The starting design is a nanobody modelled against the superoxide dismutase copper/zinc binding domain-containing protein from Phytophthora. The target sequence may represent just one domain of that protein.

Target: MVRSFAALAATLAVASAQPSFVYKFDAANAGGVDGSIHIKYAGENSSTATITAALDFSRVNQSEIVAFDANCTSDVVTGWKWHIHTNWSSPQSSDSFKQCAKAATGLHYDPLRACGPVSEYNAEPECAAKIKSYACNPANYTADPLACEKGDLSGKFGAFKLGEDSTVAEQWTDDHFPLPSENTESWSIVLHAMCGQESRISCAHRTVEEAEVDQSTPVQQEAPVPAPGCGA

Starting nanobody: QVQLQESGGGLVQAGGSLRLSCAASGSTISSYDMGWYRQAPGKQRELVAHSDIYGFIFYADSVKGRFTISRDNAKNTVYLQMNSLKPEDTAVYYCNADTDSESPDAENYWGQGTQVTVSS

This is the structural model for those sequences.
Amino acid sequence: MVRSFAALAATLAVASAQPSFVYKFDAANAGGVDGSIHIKYAGENSSTATITAALDFSRVNQSEIVAFDANCTSDVVTGWKWHIHTNWSSPQSSDSFKQCAKAATGLHYDPLRACGPVSEYNAEPECAAKIKSYACNPANYTADPLACEKGDLSGKFGAFKLGEDSTVAEQWTDDHFPLPSENTESWSIVLHAMCGQESRISCAHRTVEEAEVDQSTPVQQEAPVPAPGCGA
Amino acid sequence: QVQLQESGGGLVQAGGSLRLSCAASGSTISSYDMGWYRQAPGKQRELVAHSDIYGFIFYADSVKGRFTISRDNAKNTVYLQMNSLKPEDTAVYYCNADTDSESPDAENYWGQGTQVTVSS
């Protein structure tokens, strides 16, 4: 009798945590860009993440871009670069150029010193020597993950290219994404118009979604996996 | 081809003031984002004040209200006025000029630095 009740061990499901972060673009405060970029990790210690972009550029004001960036002479910007930047120090503002400025959003997240021109380490001699040879694109990233700054999202996945509807709805899986332990609330995602100096036009701060709970995944009770890599 | 020359550093007592100058040659500062950075022994270099070509100015929280960045385009010089100095402001101060461009032709220049020492 008493022994049978001990067999009713806790039926509480332990939710499998998949860290999830959102960069929300509100057209009034994000240079006319509206929507979100989601980053959802496969697990708490995984470098595998799904990146989902759902963005609407139809309210972006081209004449403000041209006024801001004197080297941008195009009638329309249809290509957009996007990166993880190391800082977010401004309150939200309807002045997106000021909000996204280098002083407020910092430089590209680049802990492994792939060293693009806007790398957080671009002043270090090691990076300065590499800047002219930086060649991050999806093909080079596939061949060598170290070809790209960890934060160079458009280099890894491609720039946003806008059609007639001025929207983006795309998704990627990256197996070499910055770990959840690297992902910090001080980060921003900055969008750069591919025109002129490729100036910082729009940006978003990381917001924390409530942890996603995978209700369909059985609870696994296991010790932390030892360091991966067979002696790497 | 831009050369940056800092000056105005030195030893000052806490509560004192210094004015750093960064004289540029080889191009006009109006074409660059201009910044002051500092590096204390054993610490990473940090941004102190920044003035971009669009007129936006940034200060690190630790110096807000005490430090002022300014430009004099006629003298091709950037200044950092440092008031109410504290011992924790002791560092080498560096001037920076950059285009903040995503292209491989991006320009990024640093001066040699000037020592500021604040004694208690």

Residues are numbered sequentially along each chain, not by an antibody scheme. The nanobody's CDR2 lies against helical parts of the target, with His50, Tyr54, Phe56 and Phe58 meeting a surface made of Phe68, Lys98, Lys102 and Ala103. From CDR3, Asp98 and Asp100 form salt bridges with the target's Lys102 and Arg200 respectively, while Glu102 reaches a group of target histidines. Framework Trp110 rests on the target's Ala123.

Every structure and effect here is computed rather than measured, with each outcome drawn from comparing how predicted interfaces score.

What does Asp100→Ser do in CDR3? The variant is predicted to bind worse. The aspartate lay against the target's Lys102 and paired with Arg200, and with serine the nanobody has no reliable placement. A short, neutral side chain cannot make that salt bridge, which probably explains the loss.

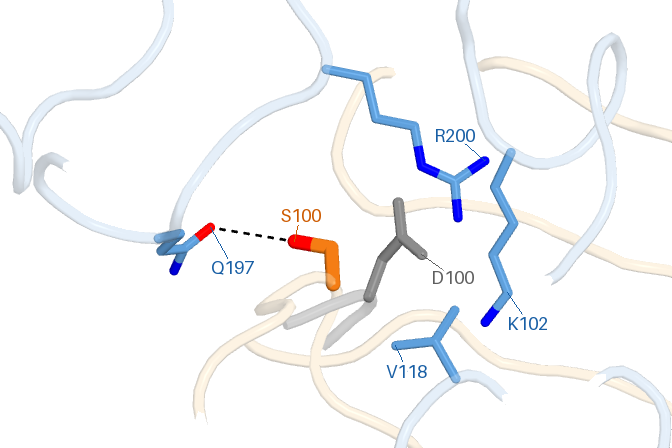
Asp100→Ser near the target's Lys102 and Arg200, with the old side chain gray, the new one orange and target residues blue. In every panel, a dashed line is a polar contact in that particular model; a bond that most other predictions lack is treated as absent in the text.

How does Asn108→Ser, later in the same loop, compare? It is inferior to the starting design by the score. The asparagine only grazed the target's Asn122, yet the variant's pose is uncertain. So faint a contact does not explain the result.

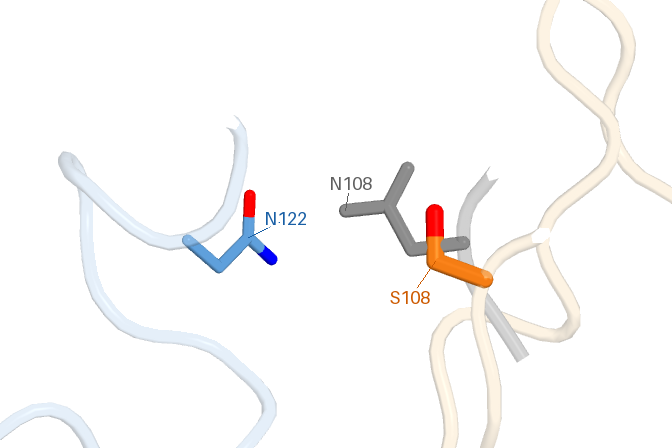
Asn108→Ser beside the target's Asn122.

What happens with Glu102→Trp in CDR3? Predicted affinity is lower. The glutamate fitted among the target's His83, Val118, His192 and Glu198, hydrogen bonding to His108 and His192. Tryptophan yields no dependable pose, perhaps because its rigid double ring is too bulky for this largely polar site.

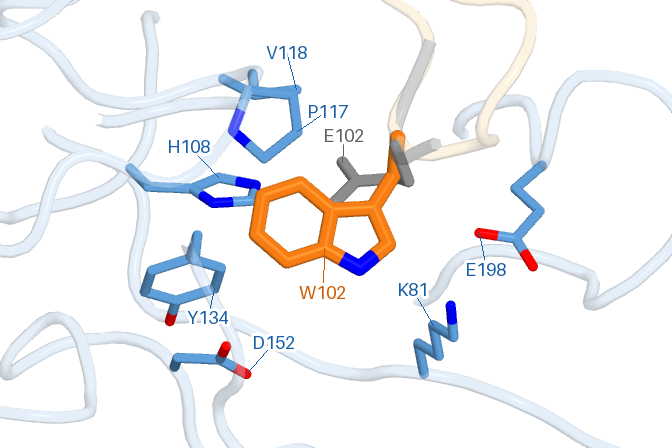
Glu102→Trp among target residues including Lys81, His108, Val118 and Glu198.

Does Phe58→Met in CDR2 make a difference? The score is about the same, and the starting design stays. Phenylalanine sat against the target's Ala103, whereas methionine only brushes it. A flexible hydrophobic chain seems an adequate substitute, even with the lighter contact.

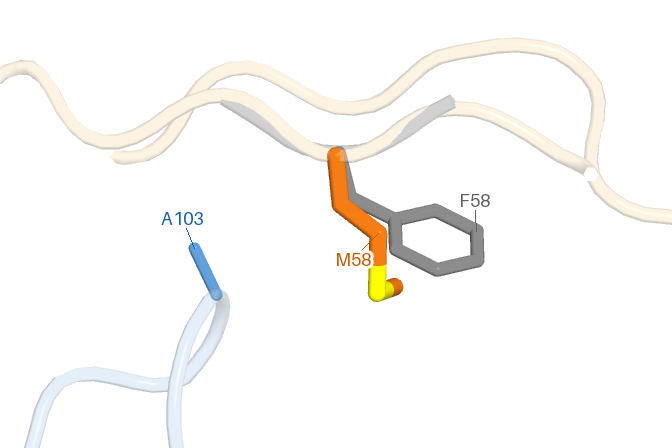
Phe58→Met by the target's Ala103, with the old binder laid onto the new pose.

What about Phe56→Trp, also in CDR2? This mutation is predicted to stabilize the complex, and the variant becomes the best design so far. Both rings lie against the target's Lys98. The larger indole plausibly covers more of the lysine's hydrocarbon stem and the surrounding surface.

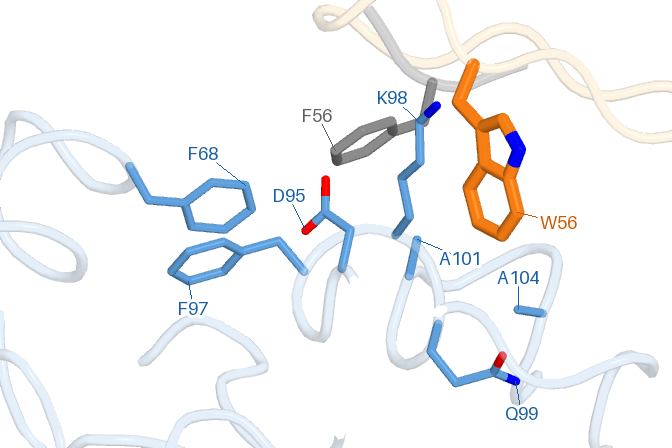
Phe56→Trp with the target's Lys98 and neighbors including Phe68, Phe97 and Ala101.

With Trp56 in place, how does Phe58→Leu/Asn108→Gly fare? It is predicted to bind far worse, and its pose is unreliable. In the best design so far, Phe58 contacts the target's Ala103 and Asn108 hydrogen bonds to the target's Asn122. Glycine removes that bonding group and may loosen CDR3, while leucine replaces a flat ring with a branched chain. Either change could be responsible.

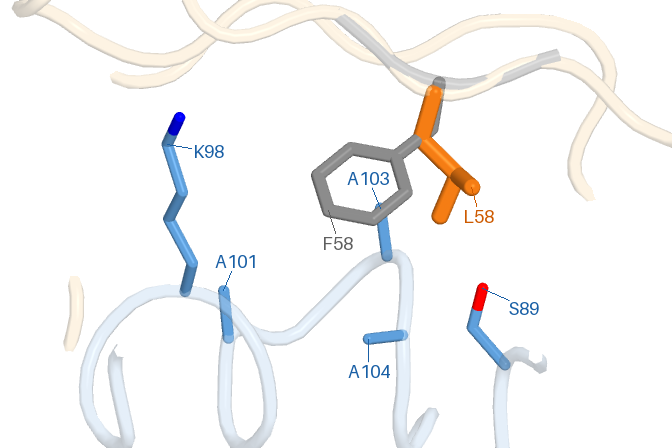
Phe58→Leu near the target's Ala103, with the variant laid onto the earlier design's pose.

What is the effect of Asp98→His in CDR3? Predicted affinity falls below that of the Trp56 design. The aspartate formed a salt bridge with the target's Lys102, and the histidine variant cannot be placed with confidence. A mostly neutral ring is probably a poor replacement for a carboxylate beside this lysine.

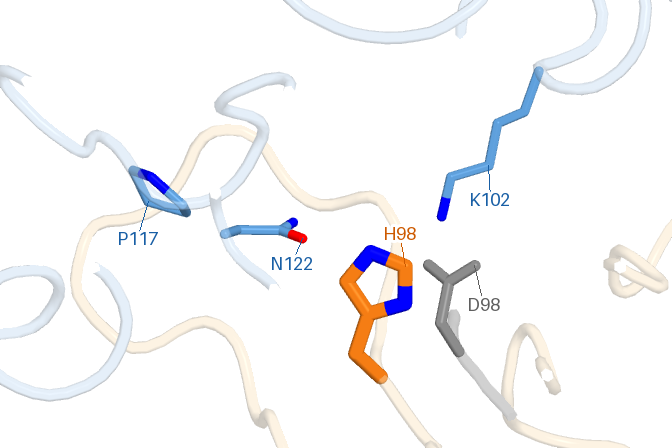
Asp98→His with the target's Lys102, Pro117 and Asn122.

And Asp100→Tyr? It is predicted to destabilize the complex. Aspartate's contact with the target's Lys102 and its salt bridge to Arg200 give way to an uncertain pose. Small serine and large tyrosine both fall short here, which points to the missing negative charge more than to size.

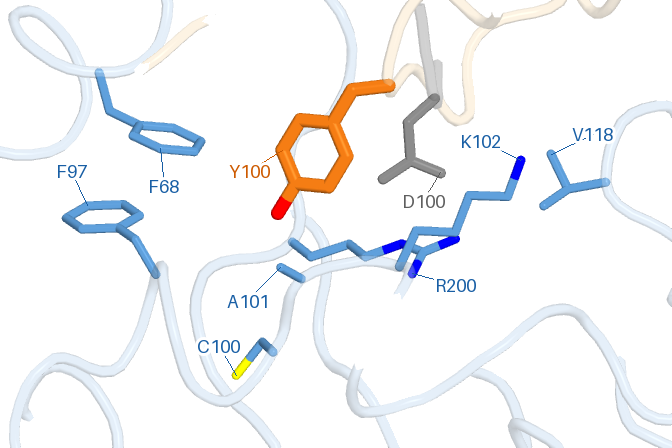
Asp100→Tyr among target residues including Lys102, Val118 and Arg200.

Where does Phe58→Ile leave the design? The variant is inferior by the score. Isoleucine contacts the target's Ala103 just as phenylalanine did, so the contacts offer no clear explanation. Since methionine was tolerated, branching close to the backbone may be the difficulty.

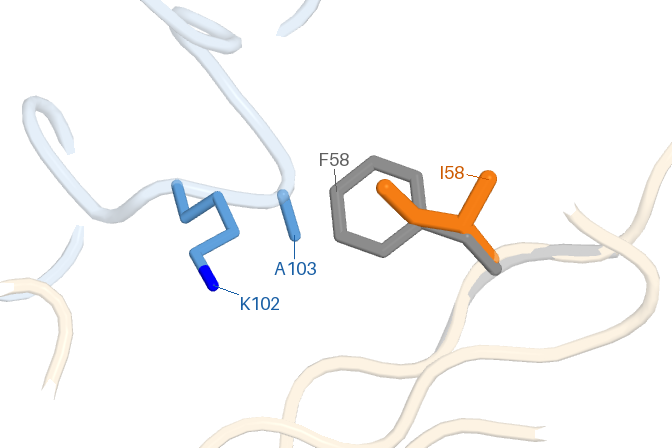
Phe58→Ile at the target's Ala103, with the old binder laid onto the new pose.

How does Tyr54→His in CDR2 turn out? It is predicted to bind better and joins Trp56 in the best design so far. Tyrosine leaned on the target's Phe68. Histidine keeps that contact and adds a hydrogen bond to the backbone of the same residue, suggesting that a compact ring with polar nitrogens suits this spot.

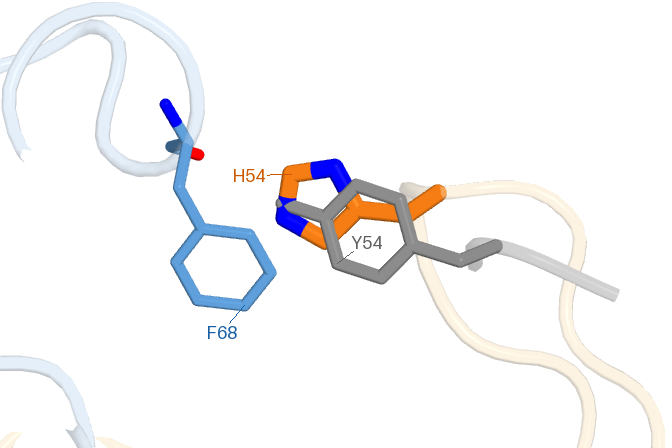
Tyr54→His against the target's Phe68.

What comes of Pro104→Leu in CDR3? Predicted affinity is essentially unchanged, and the mutation is not kept. Proline had no consistent contact with the target, and leucine merely skims its Tyr134. Elsewhere, the nanobody's Gln44 gains a hydrogen bond to the target's Tyr121, without evident benefit. Position 104 appears to be peripheral.

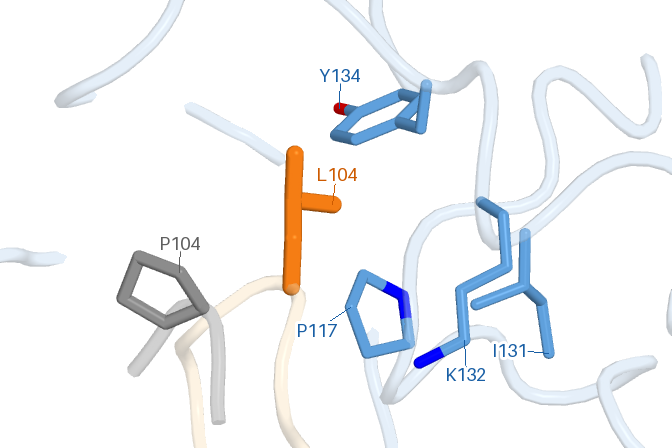
Pro104→Leu near the target's Pro117, Ile131, Lys132 and Tyr134.

How does the design respond to Glu102→Asp? The variant is superior by the score and becomes the best design so far. Glutamate touched the target's His83, Val118, His192 and Glu198 and hydrogen bonded to His108, while its backbone bonded to Lys81 and Gln197. Aspartate trades these for a hydrogen bond to His83. The nanobody's Arg45 also gains a bond to the backbone of the target's Ala123, and its Ser101 loses one to Gln197.

A longer contact list is evidently no guarantee of a better prediction. Together with the tryptophan result, this suggests that a shorter side chain lets CDR3 settle more comfortably.

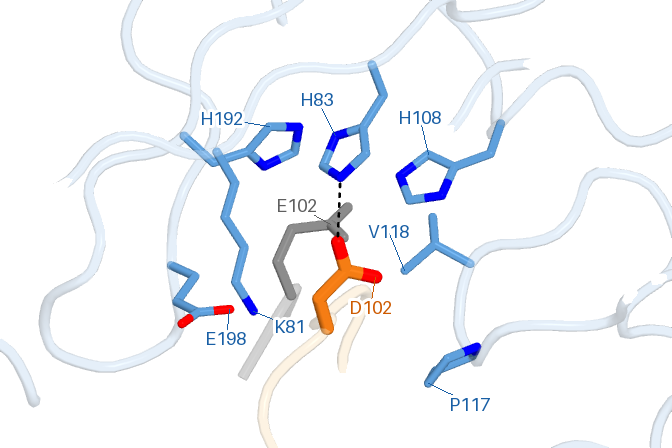
Glu102→Asp with target residues including Lys81, His83, His108 and His192.

What does His54→Ile/Asp98→Glu do to this design? Predicted affinity is much lower, and no trustworthy pose emerges. His54 had rested on the target's Phe68, and Asp98 had paired with its Lys102. Isoleucine lacks both ring and polar atoms, while glutamate keeps the charge but holds it farther out. Their separate effects cannot be told apart.

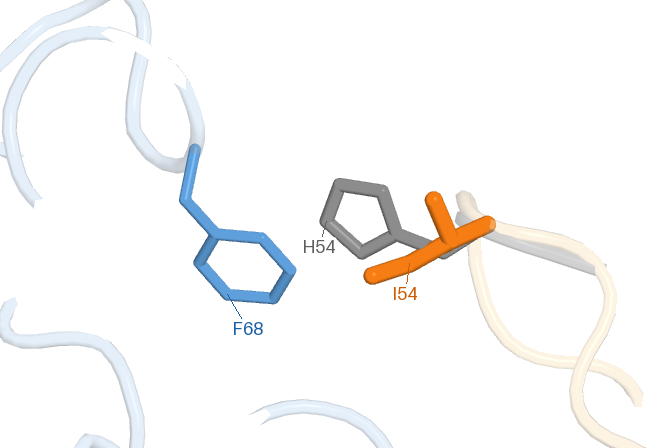
His54→Ile by the target's Phe68, with the variant laid onto the earlier design's pose.

What about Asp33→Gln/His54→Phe, spanning CDR1 and CDR2? The pair is predicted to destabilize the complex greatly, leaving the pose in doubt. Asp33 had a salt bridge to the target's Lys102, which neutral glutamine cannot reproduce. Phenylalanine keeps a ring to offer the target's Phe68 but lacks histidine's hydrogen bonding ability. Both losses may contribute.

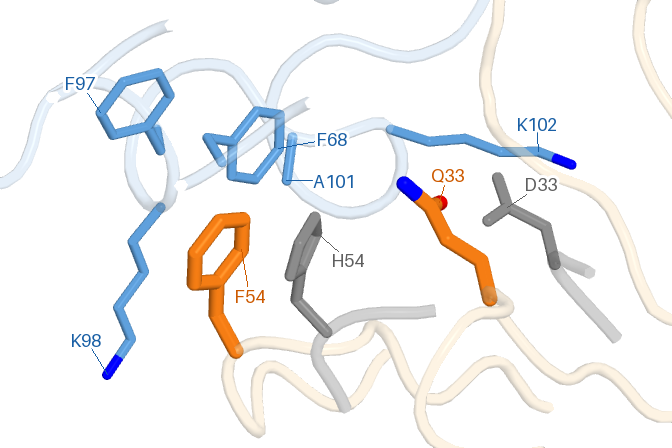
Asp33→Gln/His54→Phe with target residues including Phe68 and Lys102.

How does His50→Asp/Asp102→Ser compare? It is predicted to bind better, and both mutations are carried forward. In CDR2, His50 lay against the target's Lys102 and Ala103. Asp50 instead forms a salt bridge with that lysine, while the nanobody's Asp98 loses its own. In CDR3, the hydrogen bond from Asp102 to the target's His83 is replaced by one from the Ser102 backbone to Lys81.

Asp50 may be a better placed partner for the lysine, and serine continues the trend toward small residues at position 102, but neither mutation was tested alone.

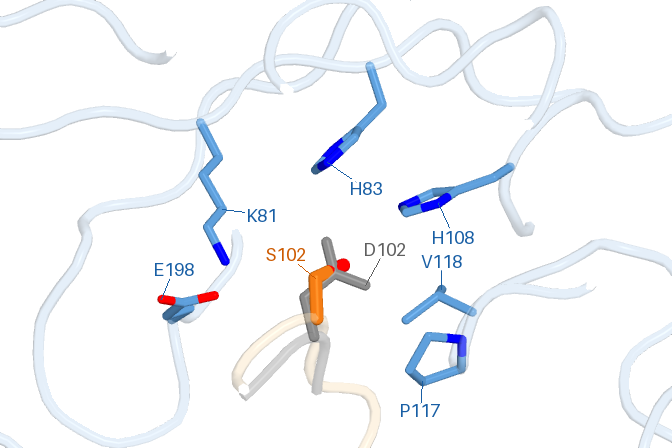
Asp102→Ser among target residues including Lys81, His83 and His108.

What happens when His54→Phe/Asp100→Tyr is made on that design? The variant is far inferior by the score. Phe54 still meets the target's Phe68 and also reaches Ser199. Tyr100 keeps contact with the target's Lys102 and adds Leu107 and Val118, but gives up the Arg200 salt bridge. The nanobody's Asp98 and Ser102 gain hydrogen bonds to Asn122 and Glu198 respectively, while its Trp56 loses Phe68 and Phe97 and its Ser101 loses a bond to the Gln197 backbone.

The new contacts apparently do not make up for the lost ones. Tyr100 was unfavorable alone earlier, though Phe54 may share the blame.

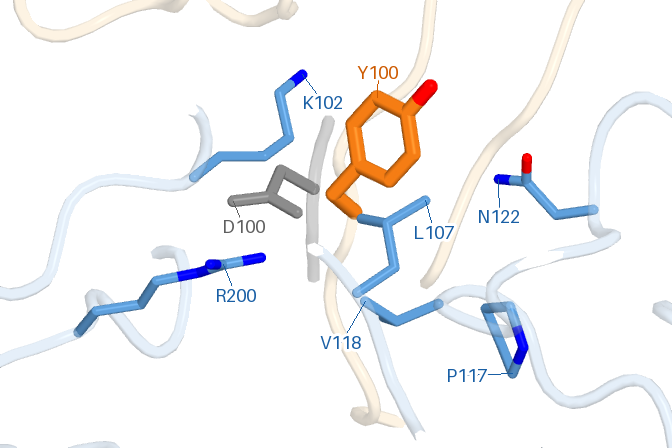
Asp100→Tyr with target residues including Lys102, Leu107, Val118 and Arg200.

The best design overall carries His50→Asp/Tyr54→His/Phe56→Trp/Glu102→Ser. It is predicted to bind far better than the starting nanobody, and its interface is modelled with confidence.

Final nanobody: QVQLQESGGGLVQAGGSLRLSCAASGSTISSYDMGWYRQAPGKQRELVADSDIHGWIFYADSVKGRFTISRDNAKNTVYLQMNSLKPEDTAVYYCNADTDSSSPDAENYWGQGTQVTVSS

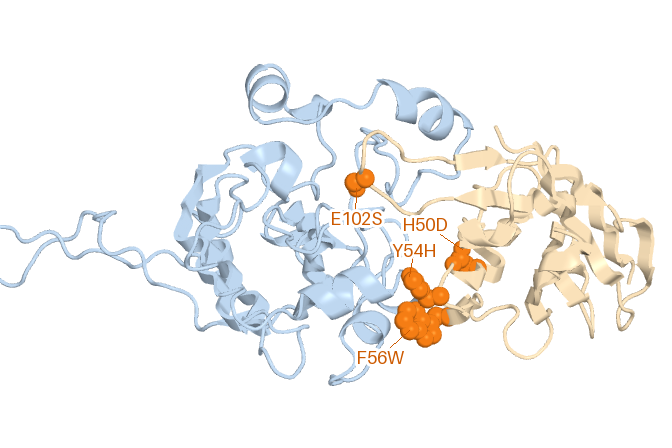
The whole final complex, with the target pale blue, the nanobody pale orange and side chains that differ from the start as orange spheres.

The predictions favor a binder that answers this target's positive charges with aspartates. Asp33 and Asp50 pair with the target's Lys102, and Asp100 pairs with Arg200. Asp98 is also worth keeping, although its salt bridge is absent from the final model. In CDR2, they favor a large aromatic residue at 56, where tryptophan covers the target's Phe68, Phe97, Lys98 and Ala101. Histidine is preferred at 54 beside Phe68, and phenylalanine or methionine at 58 over Ala103.

In CDR3, the predictions favor a small polar residue at 102, within a stretch of serines that hydrogen bonds to the target's Lys81, Gln197 and Glu198. The framework completes the interface, with Tyr37, Arg45 and Trp110 against the target's Ala123 and Gln44 bonded to Glu124. The changes to avoid are removing the charge at binder position 100, adding bulk at 102, putting a branched chain at 58 and replacing Asn108. Every variant that gave up His54 also fared much worse, though always alongside another mutation.